The target is a Nudix hydrolase domain-containing protein.

Target sequence: MSEQEPWVVVWAVPKESLDTPCWLMVKHIERGWELPGGTISETESLDIAALRELFEEAGVLGTATNYDENIIQKGTVVRVEIDEEPQPYGWESEDEKISEVGWCVDIPAELYWGENEVQRLLDHDWSTSRSLAS

Starting binder sequence: DDEIEEIFEKLKELYKEIEDDDEDVEEIEKRARRAVRSFFRLMAENGGGDPDVLREVFELLKEIAKRVGKRRHRRRRKRFGSPDFFKDRLKKER

The predicted pose of the binder on its target:
Amino acid sequence: MSEQEPWVVVWAVPKESLDTPCWLMVKHIERGWELPGGTISETESLDIAALRELFEEAGVLGTATNYDENIIQKGTVVRVEIDEEPQPYGWESEDEKISEVGWCVDIPAELYWGENEVQRLLDHDWSTSRSLAS
Amino acid sequence: DDEIEEIFEKLKELYKEIEDDDEDVEEIEKRARRAVRSFFRLMAENGGGDPDVLREVFELLKEIAKRVGKRRHRRRRKRFGSPDFFKDRLKKER
Repeated sequence: MSEQEPWVVVWAVPKESLDTPCWLMVKHIERGWELPGGTISETESLDIAALRELFEEAGVLGTATNYDENIIQKGTVVRVEIDEEPQPYGWESEDEKISEVGWCVDIPAELYWGENEVQRLLDHDWSTSRSLAS
Repeated sequence: DDEIEEIFEKLKELYKEIEDDDEDVEEIEKRARRAVRSFFRLMAENGGGDPDVLREVFELLKEIAKRVGKRRHRRRRKRFGSPDFFKDRLKKER
């Protein structure tokens, strides 16, 4: 329990709201589709870790707006707004362990863990989560 | 801080080259990735300098990443892995 490293998970969404839910996921070559994320280095702040992991895995940057420690058990979720229009196409990652990146409008097939967590995020009211000063 | 200012100057040059459509797209992408990695390394070292300068640098980084991302999408021919791949979630359901 106390041996687990701090973990960040990224809930990346378009800055401009859409009529339908839309969020970013990455496809791990072994684990399937999952939210971007990773460990937080000892000298990193939460928002920097989230933005770094998002960039390393998905190749995009955005603005971290909120965080919440209680939505998922694995770690802290950081909401990031991306000022890019979602496209119906995926793209490649520079991370060799990530085979594809793409915008999602529904929970994808080949998601082998985390479906309940994604559904909680889809239902979550972010105004109840702590704000990040940006 | 000298290092953050070096990053800033490189980003300004890179941004101008991105606006010039005759540049090598792959080389631009490599330089952009290096700049972003350097920024995150500096932020993690807890010695990034003036917060207002860092904000300006990060705003420019975001704009560059956005422009590089658009170029990647334009180069792709057939696509997959965006809204269409979510129809595969039929396995979840129903």

Every structure described here, and every gain, loss or lack of change, is a computational estimate rather than a measurement.

Problem: The first variant changes the binder's alanine 44 to serine and lysine 66 to histidine. Ala44 makes a backbone hydrogen bond to target Thr43. Lys66 lies against target Asp83 and Glu84, forming a salt bridge and a hydrogen bond with Asp83. How does the variant rank?

Solution: It ranks far worse, so the starting design remains the running best. The pose shifts, Ser44 keeps the backbone bond, and His66 touches only Glu84. Losing a positive charge beside acidic residues is a plausible cause, though the replacements are not tested separately.

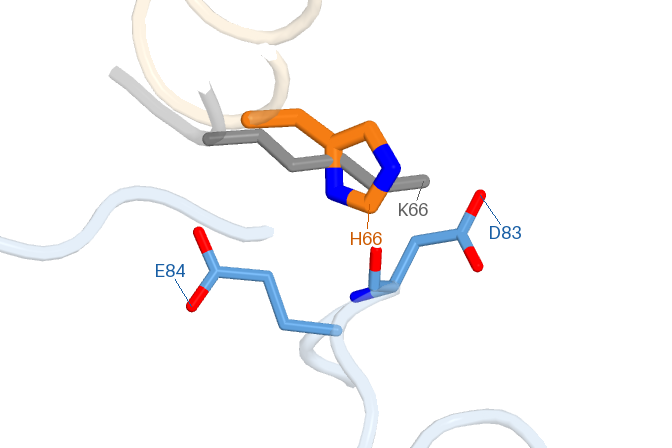
Lysine 66 to histidine beside target Asp83 and Glu84, with the old side chain gray, the new one orange and target residues blue. These views use one predicted model apiece and draw its polar contacts as dashes; the discussion ignores those that don't recur across predictions.

Problem: What happens with glycine 69 to methionine plus phenylalanine 86 to tyrosine? Gly69 has no steady target contact, while Phe86 rests on target Trp103, Cys104 and Val105.

Solution: Predicted affinity rises, and this variant becomes the running best. In a shifted pose, Met69 packs against target Trp91, while Tyr86 has no steady partner. Binder Ala44 meets target Glu44, binder Arg72 hydrogen-bonds to the backbone of target Glu92, and binder Lys66 loses its packing on Asp83. Covering the tryptophan may help, but the credit belongs to the pair.

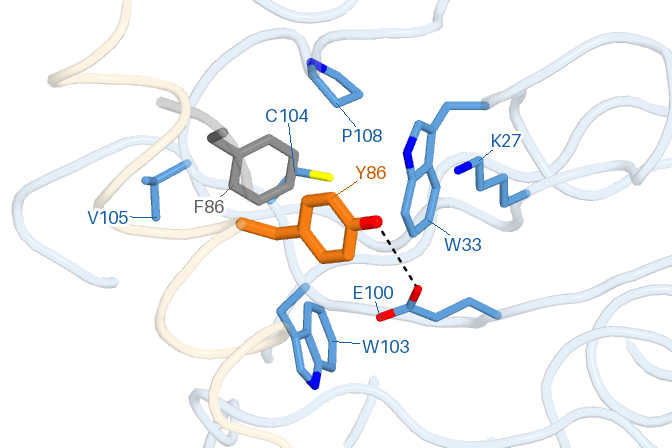
Phenylalanine 86 to tyrosine, with target residues including Trp103, Cys104 and Val105.

Problem: Binder Lys66 still forms its salt bridge with target Asp83, and binder Pro83 only grazes target Gly90 and Glu100. What follows from lysine 66 to aspartate with proline 83 to phenylalanine?

Solution: The pair is predicted to be strongly deleterious and is dropped. No reliable pose emerges. Aspartate would face the target's acidic residues with a like charge, although removing a loop proline could also contribute.

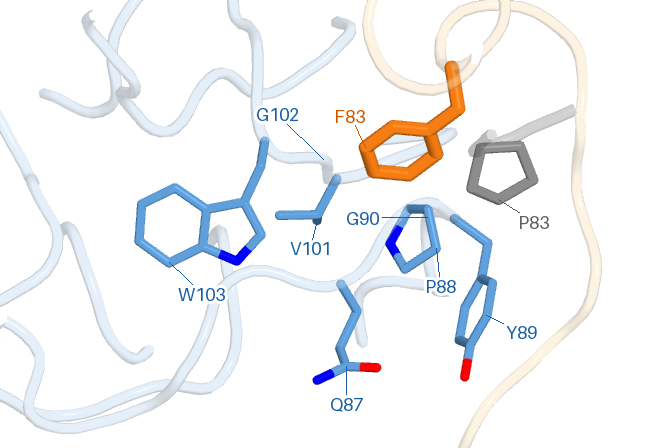
Proline 83 to phenylalanine, near target Gln87 to Gly90 and Val101 to Trp103.

Problem: Binder Arg77, in the third helix, just brushes target Tyr89. Does arginine 77 to lysine matter?

Solution: The replacement is predicted to be neutral and is not kept. Lys77 has no steady contact, and the pose shifts, separating binder Ala44 from target Glu44. Keeping the charge at a marginal position apparently changes little.

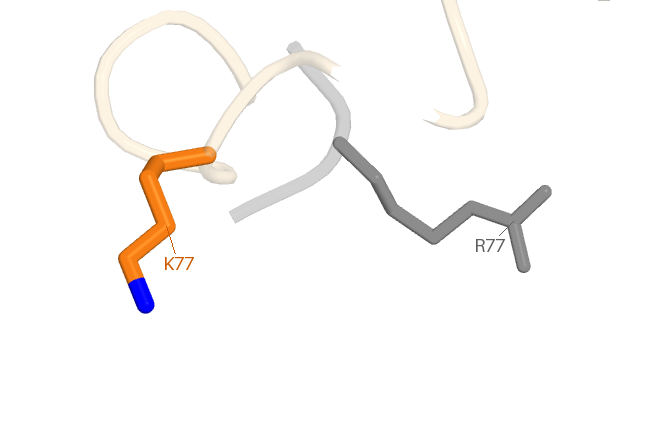
Arginine 77 to lysine, with the old binder laid onto the new pose and no target residue near enough to draw.

Problem: In the second helix, binder Arg37 has no lasting target partner. What does arginine 37 to lysine do?

Solution: The variant ranks about the same, leaving the running best in place. Lys37 also lacks a partner. As the pose shifts, binder Arg76 gains a hydrogen bond to the backbone of target Gly90, and the Ala44 contact with target Glu44 again disappears. That contact seems dispensable.

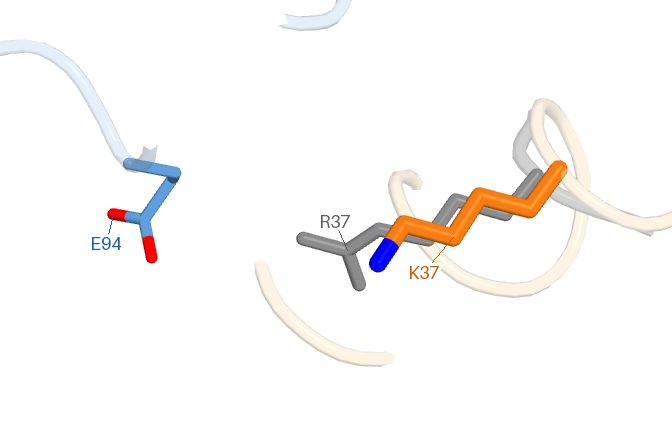
Arginine 37 to lysine, shown with target Glu94.

Problem: Binder Met69 lies against target Trp91. How does methionine 69 to alanine fare?

Solution: Predicted affinity falls, so methionine stays. Ala69 leaves Trp91 and only skims target Glu84. The pose moves, and binder Ala44 and Arg72 lose their recently gained contacts. Alanine is probably too short to reach the tryptophan ring, which suggests that methionine contributes to the earlier gain.

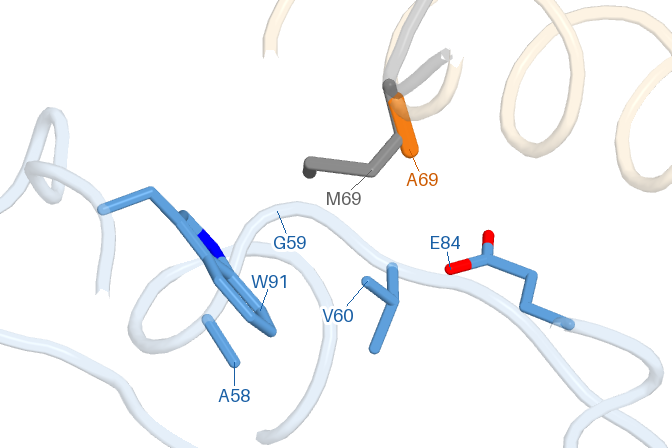
Methionine 69 to alanine, with target Ala58, Gly59, Val60, Glu84 and Trp91.

Problem: Binder Val36 sits on target Phe55 and Leu61, and Met69 on target Trp91. What is the effect of valine 36 to glutamate with methionine 69 to leucine?

Solution: This variant ranks far worse and is discarded. It cannot be placed on the target with confidence. Burying a carboxylate against hydrophobic side chains is likely to be costly, but branched leucine may also fit less well than flexible methionine.

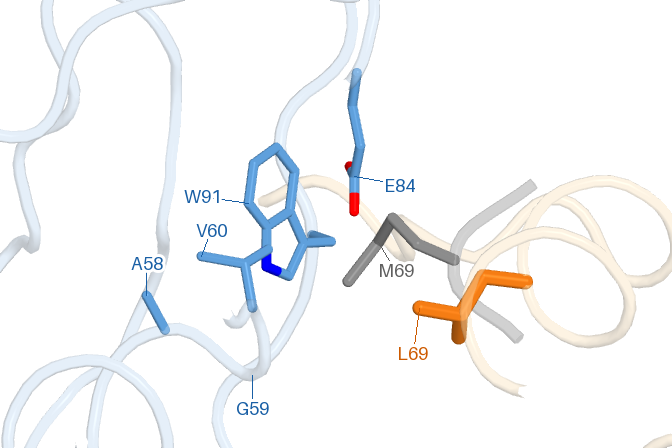
Methionine 69 to leucine, laid onto the earlier design's pose, with target Ala58 to Val60, Glu84 and Trp91.

Problem: Binder Phe40 nestles among target Ile48, Leu51, Arg52 and Leu61. What comes of phenylalanine 40 to aspartate?

Solution: It is predicted to impair binding severely, and Phe40 is retained. The variant has no dependable pose. A short, charged side chain presumably leaves this largely hydrophobic patch uncovered while giving up favorable contact with water.

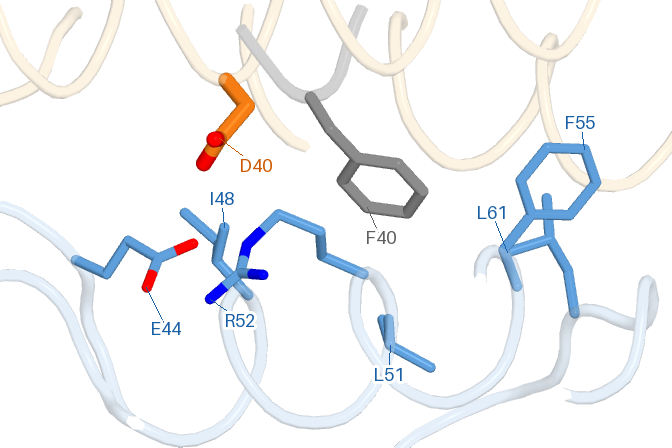
Phenylalanine 40 to aspartate, with target Glu44, Ile48, Leu51, Arg52, Phe55 and Leu61.

Problem: Binder Met43 touches target Ile48, and binder His73 lies against target Gln87 and Trp91. How do methionine 43 to histidine and histidine 73 to alanine perform together?

Solution: Predicted affinity falls sharply, and neither is kept. No convincing pose is found. One replacement puts a polar ring beside isoleucine and the other removes a ring from tryptophan, so either or both could be responsible.

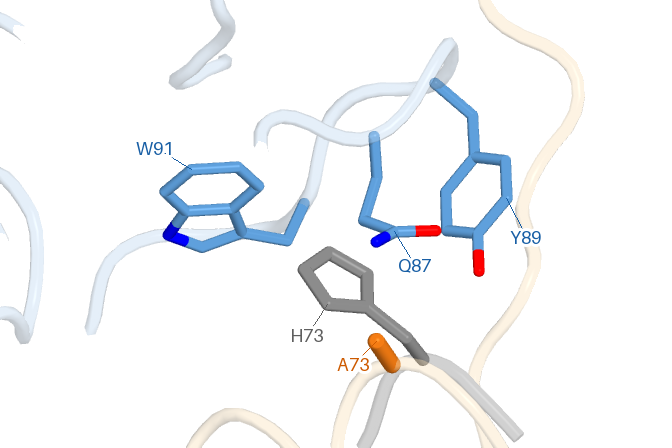
Histidine 73 to alanine, with target Gln87, Tyr89 and Trp91.

Problem: In the fourth helix, binder Lys87 makes only glancing contact with target Pro88 and Val105. What about lysine 87 to arginine?

Solution: The ranking is essentially unchanged, as is the running best. Arg87 finds no steady partner, and binder Ala44 leaves target Glu44 as the pose shifts. This peripheral position seems to accept either basic residue.

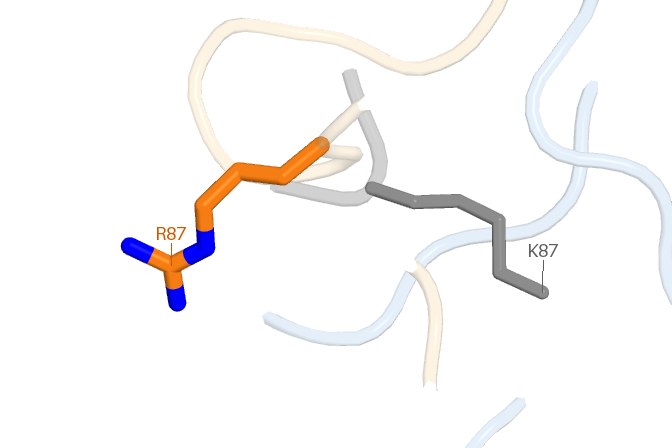
Lysine 87 to arginine, with the old binder laid onto the new pose and no target residue within drawing range.

Problem: Return to binder Phe40 and its neighbors, target Ile48, Leu51, Arg52 and Leu61. What does phenylalanine 40 to glutamate bring?

Solution: This too is predicted to be strongly deleterious and is set aside. Again there is no reliable pose. Neither acid substitutes for the ring, even with Arg52 nearby, suggesting that hydrophobic coverage matters more here than a possible salt bridge.

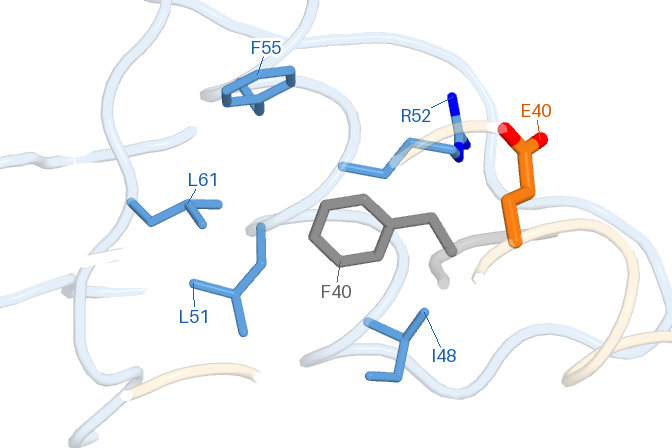
Phenylalanine 40 to glutamate, laid onto the earlier design's pose, with target Ile48, Leu51, Arg52, Phe55 and Leu61.

Problem: Binder Phe58 packs against target Leu51 and Leu61. How does phenylalanine 58 to tyrosine compare?

Solution: It ranks better and joins Met69 and Tyr86 in the new running best. Tyr58 stays on both leucines and adds a hydrogen bond to the backbone of target Gly62. The pose shifts, and binder Ala44 parts from target Glu44. The likely benefit is that the hydroxyl finds a polar partner while the ring keeps its packing.

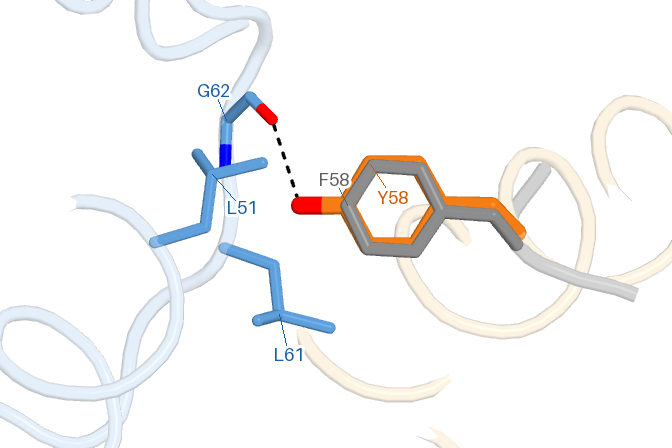
Phenylalanine 58 to tyrosine, with target Leu51, Leu61 and Gly62.

Problem: Binder Lys62 runs along target Leu61 and Gly62 and hydrogen-bonds to Thr63. What results from lysine 62 to tryptophan?

Solution: Predicted affinity falls steeply, so lysine stays. Trp62 touches target Leu61, Gly62 and Asp83 but lacks the Thr63 bond. The shifted binder gains contacts with target Phe55, Glu94 and Pro108. However, its Tyr58 leaves Leu61, and its Lys66 loses both the Asp83 backbone bond and the Glu84 contact. The new contacts apparently cannot make up for the lost ones.

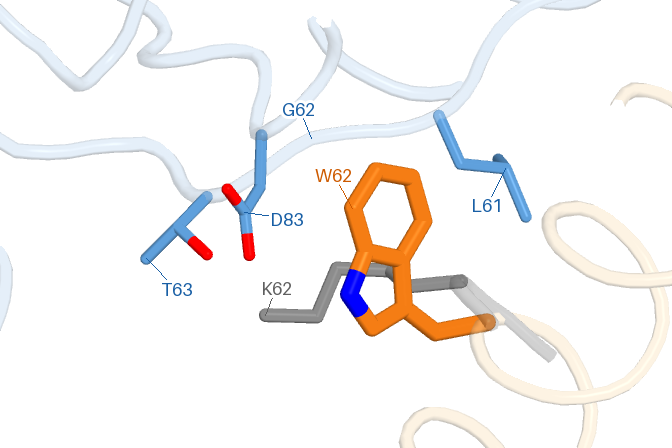
Lysine 62 to tryptophan, with target Leu61, Gly62, Thr63 and Asp83.

Problem: Binder Ala44 bonds through its backbone to target Thr43, and binder Ala65 touches target Leu61. What happens with alanine 44 to aspartate plus alanine 65 to methionine?

Solution: The combination is predicted to be neutral and is not carried forward. Asp44 keeps the backbone bond and adds hydrogen bonds to target Ser41 and Thr43, but sits against the like charge of Glu44. Met65 reaches target Phe55 as well as Leu61. The pose shifts, with binder Lys66 leaving target Glu84 and binder His73 and Pro83 leaving target Tyr89. Gains and losses may cancel.

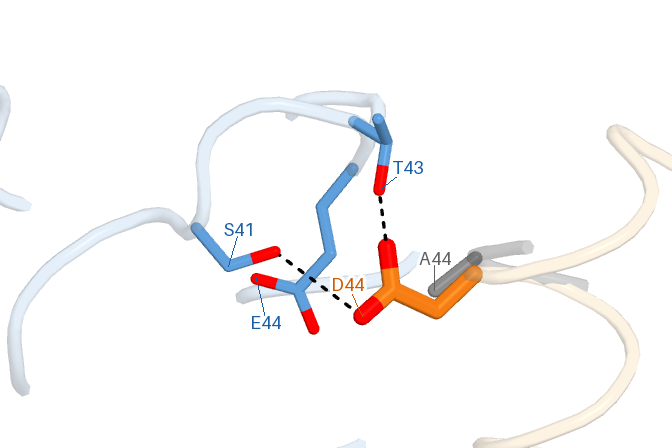
Alanine 44 to aspartate, with target Ser41, Thr43 and Glu44.

Problem: Binder Arg31, in the second helix, has no steady target contact. What does arginine 31 to glutamate change?

Solution: The variant ranks level with the running best, which stands. Glu31 is likewise without a partner, probably explaining why a charge reversal is tolerated.

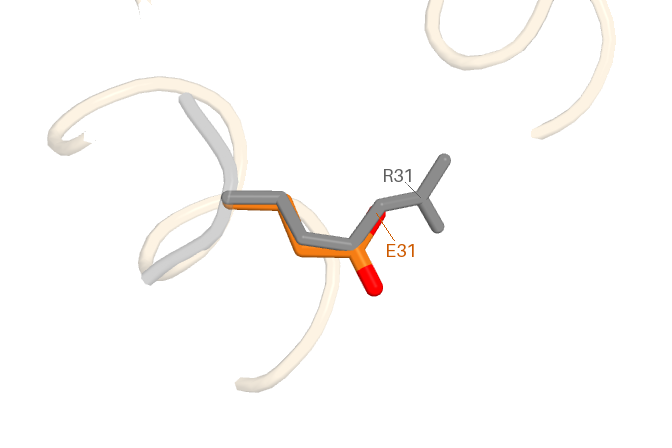
Arginine 31 to glutamate, with no target residue close enough to show.

Problem: Consider binder Lys62 again, lying on target Leu61 and Gly62 and bonded to Thr63. How does lysine 62 to alanine rank?

Solution: It ranks far worse and is dropped. Ala62 scarcely reaches Leu61. In the shifted pose, binder Phe80 settles on target Gly90, Trp91 and Glu92, while binder Lys66 again loses the Asp83 backbone bond and the Glu84 contact. Since small and large replacements both lose the Thr63 bond, lysine's slender chain and polar, charged tip probably matter more than size alone.

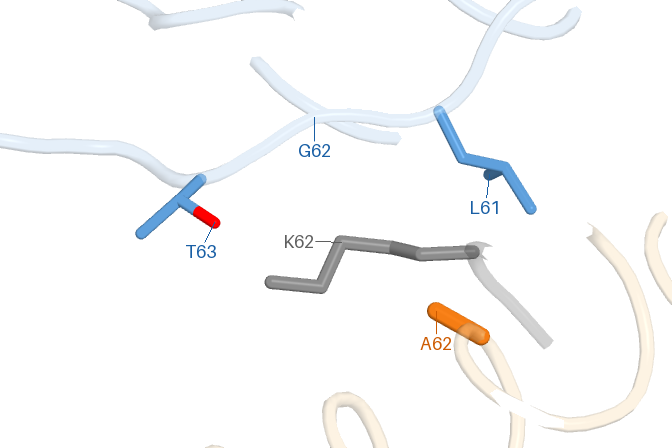
Lysine 62 to alanine, with target Leu61, Gly62 and Thr63.

Problem: Binder Arg31 has no steady partner, and Met43 rests on target Ile48. What follows from arginine 31 to glutamate with methionine 43 to histidine?

Solution: The pair is predicted to impair binding and is not adopted. Glu31 makes no steady contact, His43 still touches Ile48, and binder His73 loses target Tyr89. Because Glu31 alone is neutral, His43 is the likely cause. Its polar ring may suit isoleucine less well than methionine does.

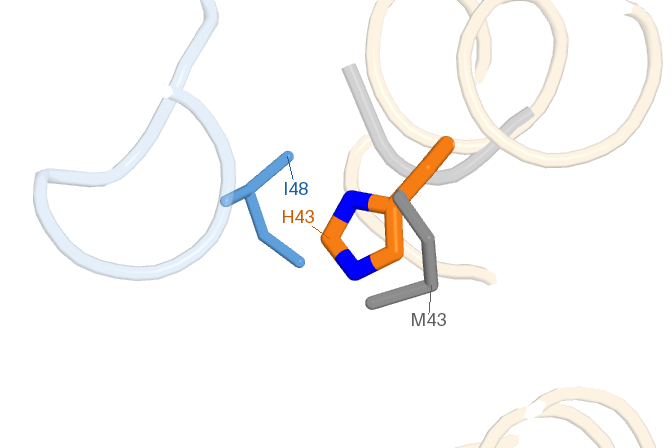
Methionine 43 to histidine, beside target Ile48.

The overall best design carries phenylalanine 58 to tyrosine, glycine 69 to methionine and phenylalanine 86 to tyrosine. It ranks better than the start, and its interface is predicted with confidence. In this model, Tyr86 lies against target Gln87, Pro88 and Tyr89.

Final binder sequence: DDEIEEIFEKLKELYKEIEDDDEDVEEIEKRARRAVRSFFRLMAENGGGDPDVLREVYELLKEIAKRVMKRRHRRRRKRFGSPDFYKDRLKKER

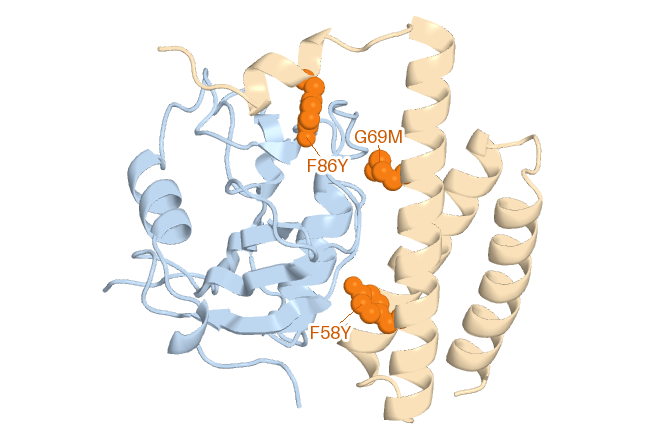
The whole final complex, with the target pale blue, the binder pale orange and side chains that differ from the start as orange spheres.

The predictions favor a binder that covers the target's hydrophobic patch of Ile48, Leu51, Phe55 and Leu61. Phenylalanine suits binder position 40, methionine is preferred over histidine at 43, and tyrosine at 58 combines packing with a bond to the target's Gly62 backbone. A nonpolar residue at 36 also seems advisable, though that evidence comes from a paired replacement.

Beside this patch, the predictions favor lysine at binder position 62, reaching target Thr63, and methionine over alanine at 69, covering target Trp91. Paired replacements give less certain support to Lys66 against target Asp83 and His73 against target Trp91. Binder positions 31, 37, 77 and 87 tolerate the replacements tried, without benefit.

The main things to avoid are acids on the hydrophobic patch or facing target Asp83 and Glu84, and trading Lys62 for a tiny or bulky side chain that gives up its hydrogen bond, even when new contacts appear elsewhere.